# Nanobody variants against a Flavobacterium Hpt domain-containing protein

The target was an Hpt domain-containing protein from Flavobacterium sp.

Target sequence: MAINYNLAKVFALADGDTDFVLKIARIFVEDVPKDLKELEKAIKQKKYEEAFLFAHKIKPSLELFGMLITHDDIILIESWAQLKGKRKEIAATFDSIKIQIGKAIKEIKKDYSIQ

Starting nanobody (VHH), numbered sequentially along the chain: QVQLQESGGGLVQAGGSLRLSCAASERTRIIEGMGWFRQGPGKEREFAAAISWSDGSTYYADSVKGRFTISRDNDKNTVYLQMNSLKPDDTAVYYCAASPHDNEFYLILADFYHYWGQGTQVTVSS

A model of the two together, with the target as the first chain:
């Protein structure tokens, strides 16, 4: 079964506390899309400091949820922001991040019965 | 860039008290939580306490609950850690940290903190 996230790290931290796992999953579903929208806005407007801050804010959530390819892609966004790159250079990377996060959220909502 | 400066560390006898302070620089637009982590001799850094900027909620590691109190002064962008009933096991370097996150489950995890102080030594003698 193809899975776009992996909560092994969260289960290890939870040490059997299933409410902890559920709450972490809910936070991801609620917060990451908001931060991703702010990141998209910052990229479009070439607000490099904001783009870096939101990419950096999302990054630990991607690692925690085992989204390693997306995590590598968010690092490219951080580097692009620090180097003050052109939007053309990063558009495909951002679109990939958006698709991967969207798939993960869909699966998390289904797996944990989150509305 | 946010800069954090701790103060108040030192040497104290077991059973004593210390109050740590951490001041954040004027550039605080995206700070939503602050916390304290500590690293004892030969140990890994561990969560001690955190406070949410948005609602003032406080969170504590089990090892310090009831003995430590985190508080804030929003007018000065400063957090405090009041440490009472200190034990030799509380000996550590205490680090102040600031996060763009305000929720409990991220504020107990060091990876969700963007800014870190240099640390202040607390030594509790028997």
């Amino acid at each position: 079964m193809a899975i776009n996230y992996n909560l092994a790290k969260v289960f290890a931290l939870a040490d059997g506390d299933t409410d902890f796992v559920l709450k972490i999953a809910r936070i991801f579903v609620e917060d990451v899309p908001k931060d991703l929208k702010e990141l998209e806005k910052a990229i479009k407007q070439k607000k490099y400091e904001e783009a870096f801050l939101f990419a950096h804010k999302i990054k630990p959530s991607l690692e925690l949820f085992g989204m390693l390819i997306t995590h590598d892609d968010i690092i490219l966004i951080e580097s692009w922001a620090q180097l003050k790159g052109k939007r053309k250079e990063i558009a495909a990377t951002f679109d990939s991040i958006k698709i991967q996060i969207g798939k993960a959220i869909k699966e998390i909502k289904k797996d944990y019965s989150i509305q | 860039q946010v800069q954090l400066q701790e103060s108040g560390g030192g040497l104290v006898q077991a059973g004593g008290s210390l109050r740590l302070s951490c001041a954040a620089s004027e550039r605080t637009r995206i700070i939503e939580g602050m916390g304290w982590f500590r690293q004892g001799p030969g140990k890994e850094r561990e969560f001690a306490a955190a406070i949410s900027w948005s609602d003032g909620s406080t969170y504590y590691a089990d090892s310090v609950k009831g003995r430590f109190t985190i508080s804030r002064d929003n007018d000065k962008n400063t957090v405090y850690l009041q440490m009472n009933s200190l034990k030799p096991d509380d000996t550590a370097v205490y680090y102040c940290a600031a996060s763009p996150h305000d929720n409990e489950f991220y504020l107990i995890l060091a990876d969700f903190y963007h800014y870190w102080g240099q640390g202040t030594q607390v030594t509790v003698s028997s």

All structures and outcomes here are computed predictions of the interface, and none was checked by experiment.

## 1. F105R

The F105R variant scored far below the starting design. The binder's Phe105, in CDR3, had packed against Phe20, Lys23, Ile24 and Ile27 on a helical stretch of the target. With arginine there, no reliable pose was predicted. A positive charge probably suited neither this mostly hydrophobic patch nor its lysine.

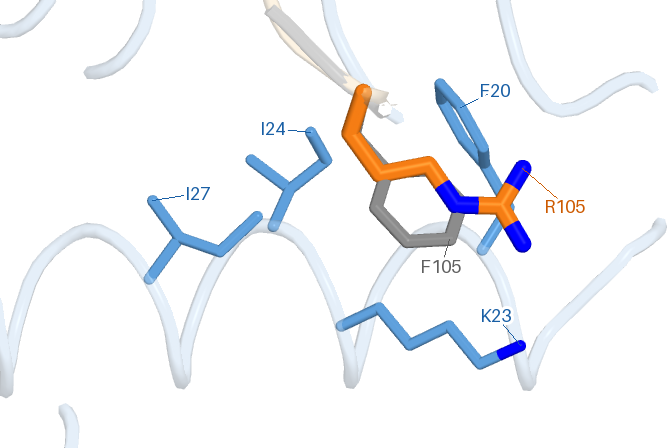
F105R beside target Phe20, Lys23, Ile24 and Ile27, with the old side chain gray, the new one orange and the target's residues blue. Each close-up shows one of several predicted models, with close polar atoms joined by dashes; the text goes by what most predictions agree on, which may be fewer bonds.

## 2. N103V

The predicted effect of N103V was strongly negative. Asn103 in CDR3 had rested against the target's Ile27, whereas the valine variant could not be placed with confidence. The contacts did not explain this, since valine would ordinarily suit an isoleucine neighbor. Its branched shape may have disturbed the loop.

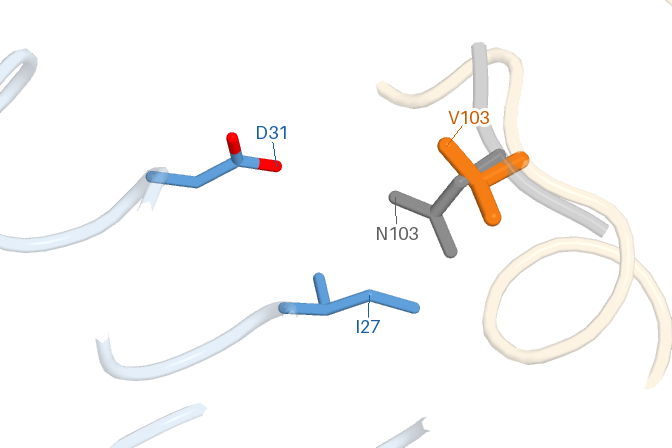
N103V with target Ile27 and Asp31.

## 3. F112Y

By the score, F112Y was far inferior to the starting design. Phe112 in CDR3 had lain against the target's Pro60, Ser61 and Leu64. Tyrosine kept the packing on Pro60 and Leu64 and formed a hydrogen bond to Ser61, while the binder's Tyr106 lost its own bond to that serine. The site seemed to accommodate a plain nonpolar ring more readily than one bearing a hydroxyl.

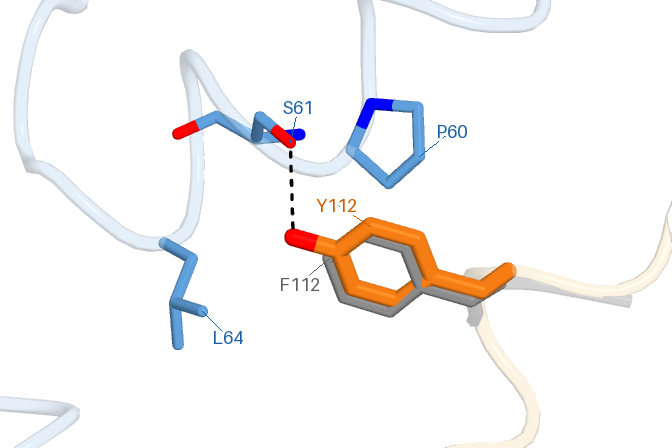
F112Y with target Pro60, Ser61 and Leu64.

## 4. F105H

The F105H mutation had a negative predicted effect. Histidine touched the same target residues as phenylalanine: Phe20, Lys23, Ile24 and Ile27. The difference therefore probably lay in the quality of the packing, with a smaller, more polar ring covering the hydrophobic patch less well.

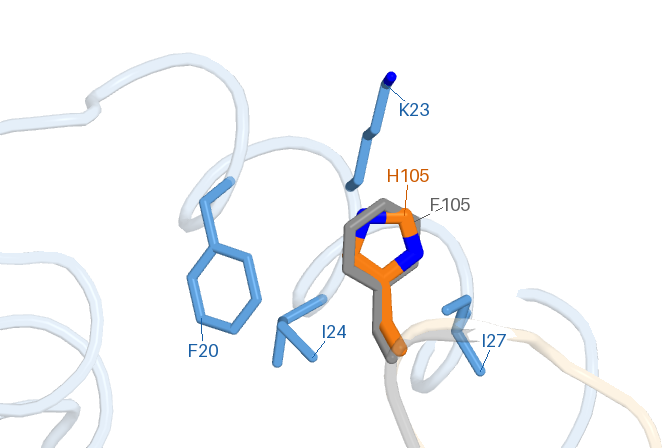
F105H with target Phe20, Lys23, Ile24 and Ile27.

## 5. F105Y

With F105Y, the nanobody scored above the starting design. Tyrosine preserved the packing on the target's Phe20, Lys23, Ile24 and Ile27 and added a hydrogen bond to Lys23. The likely advantage was that it kept a large aromatic face on the hydrophobic patch while offering the lysine a polar partner. This variant became the best design so far, and Tyr105 was carried forward.

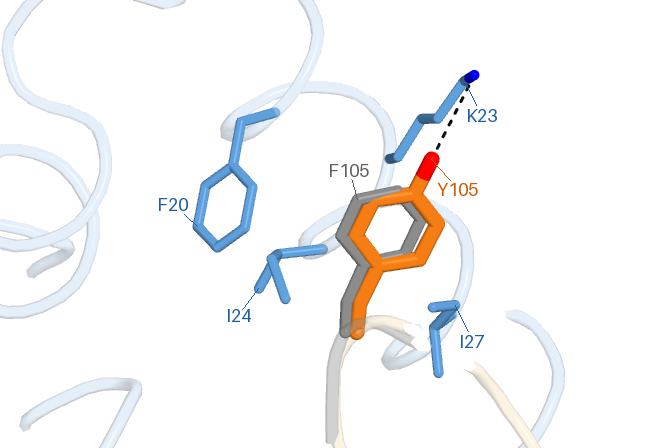
F105Y with target Phe20, Lys23, Ile24 and Ile27.

## 6. H101Y/Y105A/F112W

The H101Y/Y105A/F112W variant scored far below the best design so far. No dependable pose emerged, so only the old contacts could be read. His101 in CDR3 had packed on the target's Lys57 and hydrogen-bonded to its backbone, Tyr105 had covered the patch around Phe20, and Phe112 had sat against Pro60, Ser61 and Leu64. Alanine removed a ring, while tyrosine and tryptophan added bulk elsewhere. Any of these changes could have been responsible.

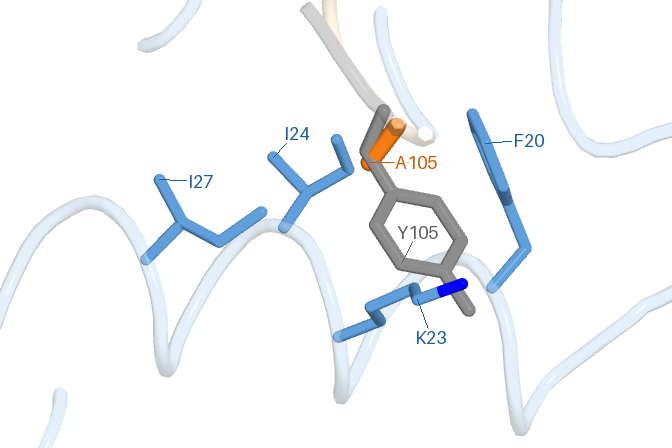
Y105A with target Phe20, Lys23, Ile24 and Ile27.

## 7. Y105F/Y106D/F112T

For Y105F/Y106D/F112T, the predicted effect was heavily negative. The variant's position on the target was uncertain. Aspartate put a charge where Tyr106, in CDR3, had packed on the target's Ile24 and Ile27 and bonded to Ser61, and threonine removed the ring beside Pro60 and Leu64. Phe105 had supported a pose in the starting design, so suspicion fell mainly on the other two mutations, whose effects could not be separated.

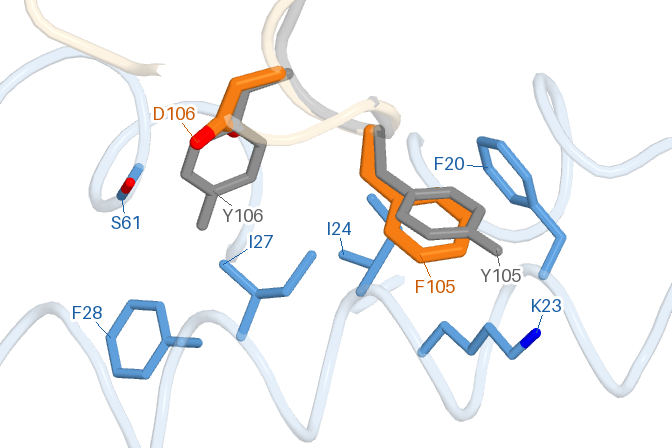
Y105F and Y106D, laid onto the earlier design's pose, with target Phe20, Lys23, Ile24, Ile27, Phe28 and Ser61.

## 8. N103D

N103D proved far inferior by the score to the best design so far. Aspartate still packed on the target's Ile27, as asparagine had, but it brought a negative charge close to the target's Asp31. Because the two side chains are nearly the same shape, repulsion was the likeliest cause. Together with the valine result, this suggested that the position was sensitive to both charge and shape.

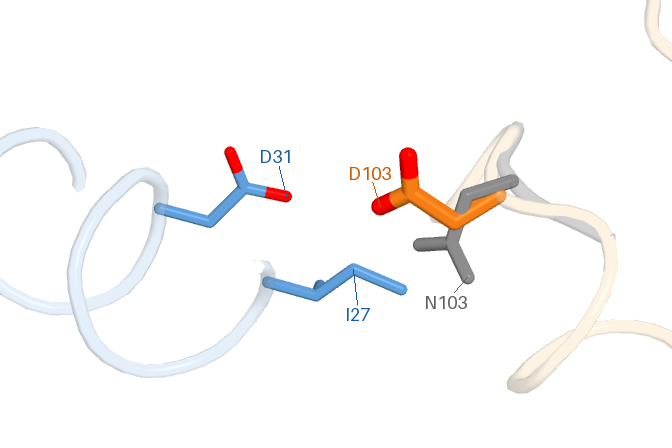
N103D with target Ile27 and Asp31.

## 9. P100D/Y105F/H114D

Combining P100D/Y105F/H114D left the variant scoring well below the best design so far. In CDR3, Asp100 touched the target's Lys57 as proline had. Asp114 kept histidine's packing on the target's His56 and added a hydrogen bond to it, but lost contact with Lys57. Phe105 retained its packing without the bond to Lys23, and the binder's Leu109 newly reached the target's Leu64.

The return to phenylalanine gave up an earlier gain and probably explained part of the drop. Neither aspartate formed a salt bridge with Lys57, although their individual costs remained unknown.

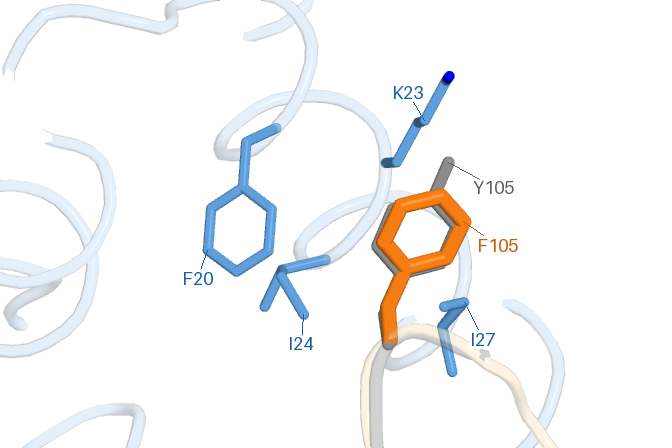
Y105F with target Phe20, Lys23, Ile24 and Ile27.

## 10. T28N

The T28N variant scored about level with the best design so far. Position 28 lay in the binder's CDR1, where neither threonine nor asparagine made a lasting contact with the target. Exchanging small polar side chains there apparently mattered little, and the mutation was not kept.

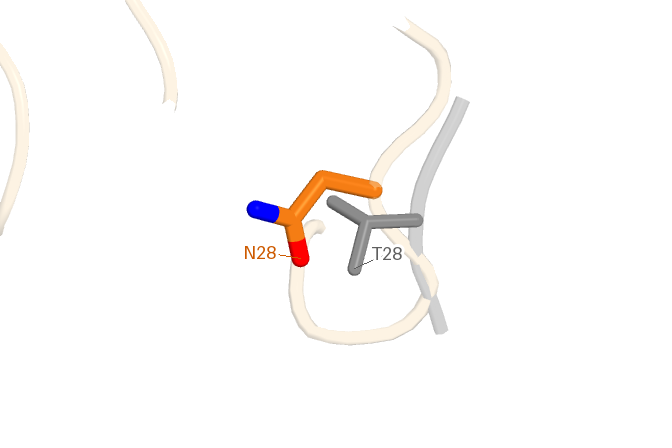
T28N, with no target residue close enough to be drawn.

## 11. Y106K/D111N/F112S

The predicted effect of Y106K/D111N/F112S was sharply negative. The prediction did not settle on a trustworthy pose. Asparagine neutralized Asp111, a CDR3 residue that had sat near the like charge of the target's Glu63, which in principle should have helped. However, lysine replaced the ring against the target's Ile24 and Ile27, and serine replaced the ring against Pro60 and Leu64. Lost hydrophobic packing plausibly outweighed any relief, though no single mutation could be blamed.

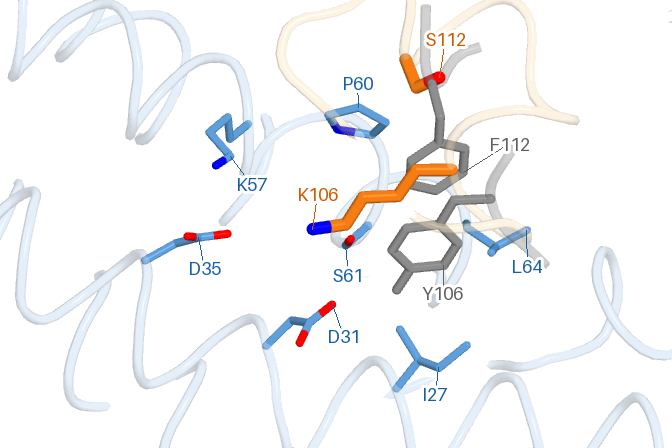
Y106K and F112S with target Ile27, Asp31, Asp35, Lys57, Pro60, Ser61 and Leu64.

## 12. F112H

F112H scored far below the best design so far. Phenylalanine had packed on the target's Pro60, Ser61 and Leu64, but histidine yielded no credible placement. As with tyrosine, keeping an aromatic ring was not enough. Both replacements added polarity, which suggested that this site favored an entirely nonpolar side chain.

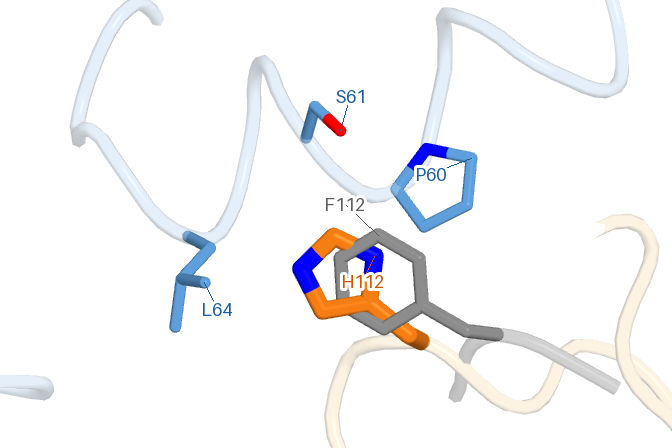
F112H with target Pro60, Ser61 and Leu64.

## 13. I30K

For I30K, the predicted effect was roughly neutral. The binder's Ile30, in CDR1, had packed on the target's Leu53, and lysine did the same. Its long aliphatic stem could presumably stand in for isoleucine, and its charge found no steady partner. Ile30 was retained.

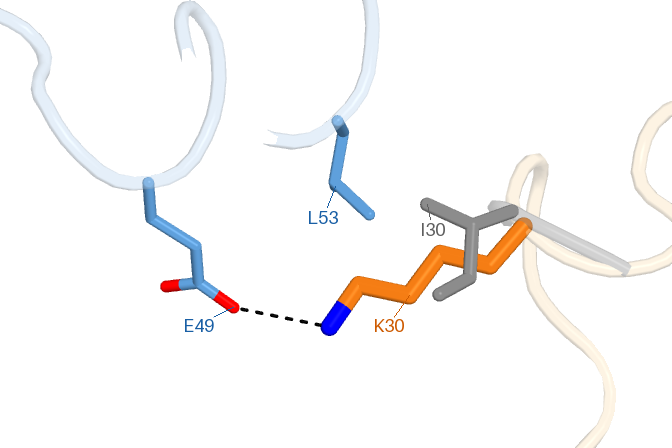
I30K with target Glu49 and Leu53.

## 14. H114E

The H114E variant was inferior by the score to the best design so far. The binder's His114 had packed on the target's His56 and Lys57. Glutamate stayed against His56 and hydrogen-bonded to it, but lost Lys57, the same pattern that aspartate had shown. A flat ring seemed to suit this surface better than an acidic group, even one that gained a hydrogen bond.

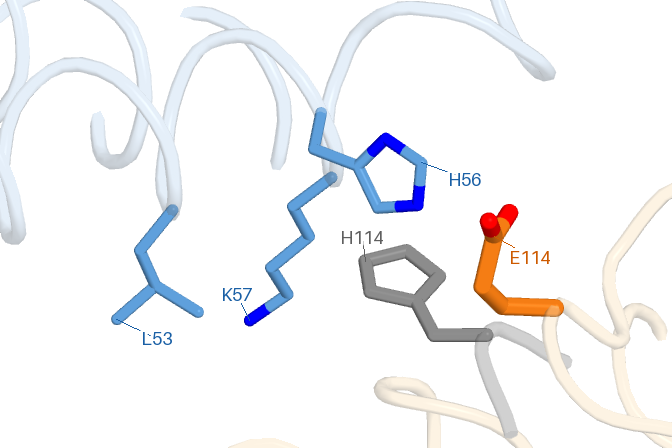
H114E with target Leu53, His56 and Lys57.

## 15. P100L/Y106L/D111G

The P100L/Y106L/D111G variant scored above the best design so far. Where Pro100 had touched only the target's Lys57, leucine spread across Leu53, His56 and Lys57. Leu106 kept the packing on the target's Ile27 but gave up tyrosine's contact with Ile24 and its bond to Ser61. Gly111 only grazed the target's Pro60 and no longer placed a negative charge near Glu63.

Elsewhere in the binder, His114 gained a hydrogen bond to the backbone of the target's His56 and left Lys57, while Tyr105 lost contact with Ile24. Wider packing at position 100 and relief of repulsion at 111 were plausible sources of the gain, but no variant isolated either. All three mutations were kept.

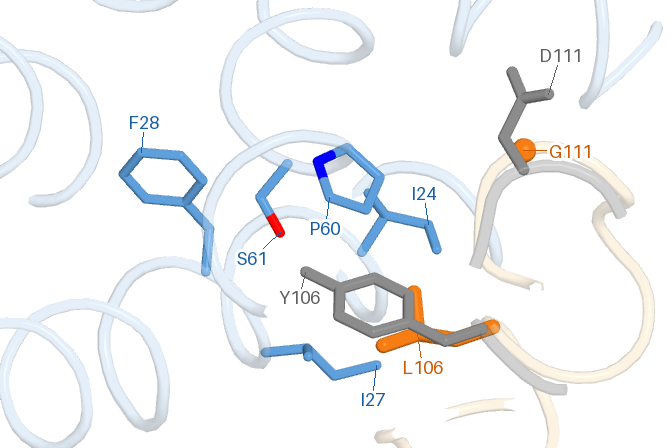
Y106L and D111G with target Ile24, Ile27, Phe28, Pro60 and Ser61.

## The final design and what the target favored

The best design overall carried P100L/F105Y/Y106L/D111G. It scored far above the starting nanobody, and its interface was predicted with confidence.

Final sequence: QVQLQESGGGLVQAGGSLRLSCAASERTRIIEGMGWFRQGPGKEREFAAAISWSDGSTYYADSVKGRFTISRDNDKNTVYLQMNSLKPDDTAVYYCAASLHDNEYLLILAGFYHYWGQGTQVTVSS

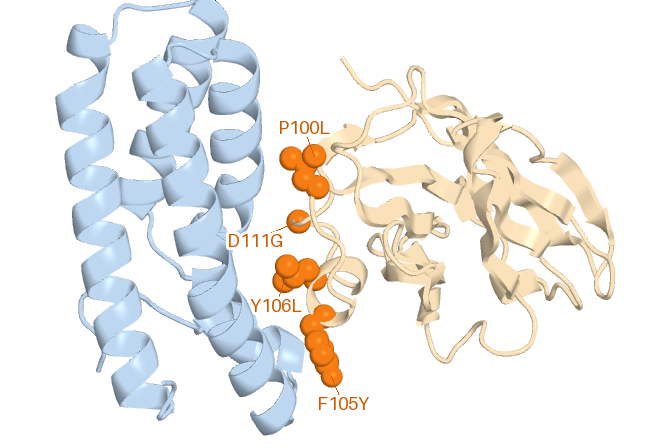
The whole final complex, with the target pale blue, the binder pale orange and the side chains that differ from the start as orange spheres.

The predictions favored a largely hydrophobic CDR3 laid against the target's helices. Binder position 105 did best with a large aromatic ring on Phe20, Lys23 and Ile27, particularly tyrosine, which also bonded to Lys23. Position 112 favored phenylalanine against Pro60, Ser61 and Leu64, and position 103 favored neutral asparagine beside Ile27.

Around the target's Leu53, His56 and Lys57, the preferred arrangement combined leucine at binder position 100 with histidines at 101 and 114, which bonded to the target's backbone. Leu106 on the target's Ile27 and an uncharged residue at 111 accompanied it, though these and Leu100 were supported only as a set. The binder's Leu109 packed on Leu13 and was never varied. CDR1 tolerated the changes tried at 28 and 30.

The predictions argued against arginine or histidine at 105, more polar rings at 112, valine at 103, and acidic side chains at 114 or near the target's Asp31. An added hydrogen bond was favorable at 105, where the packing survived intact, but did not rescue the replacements at 112 or 114.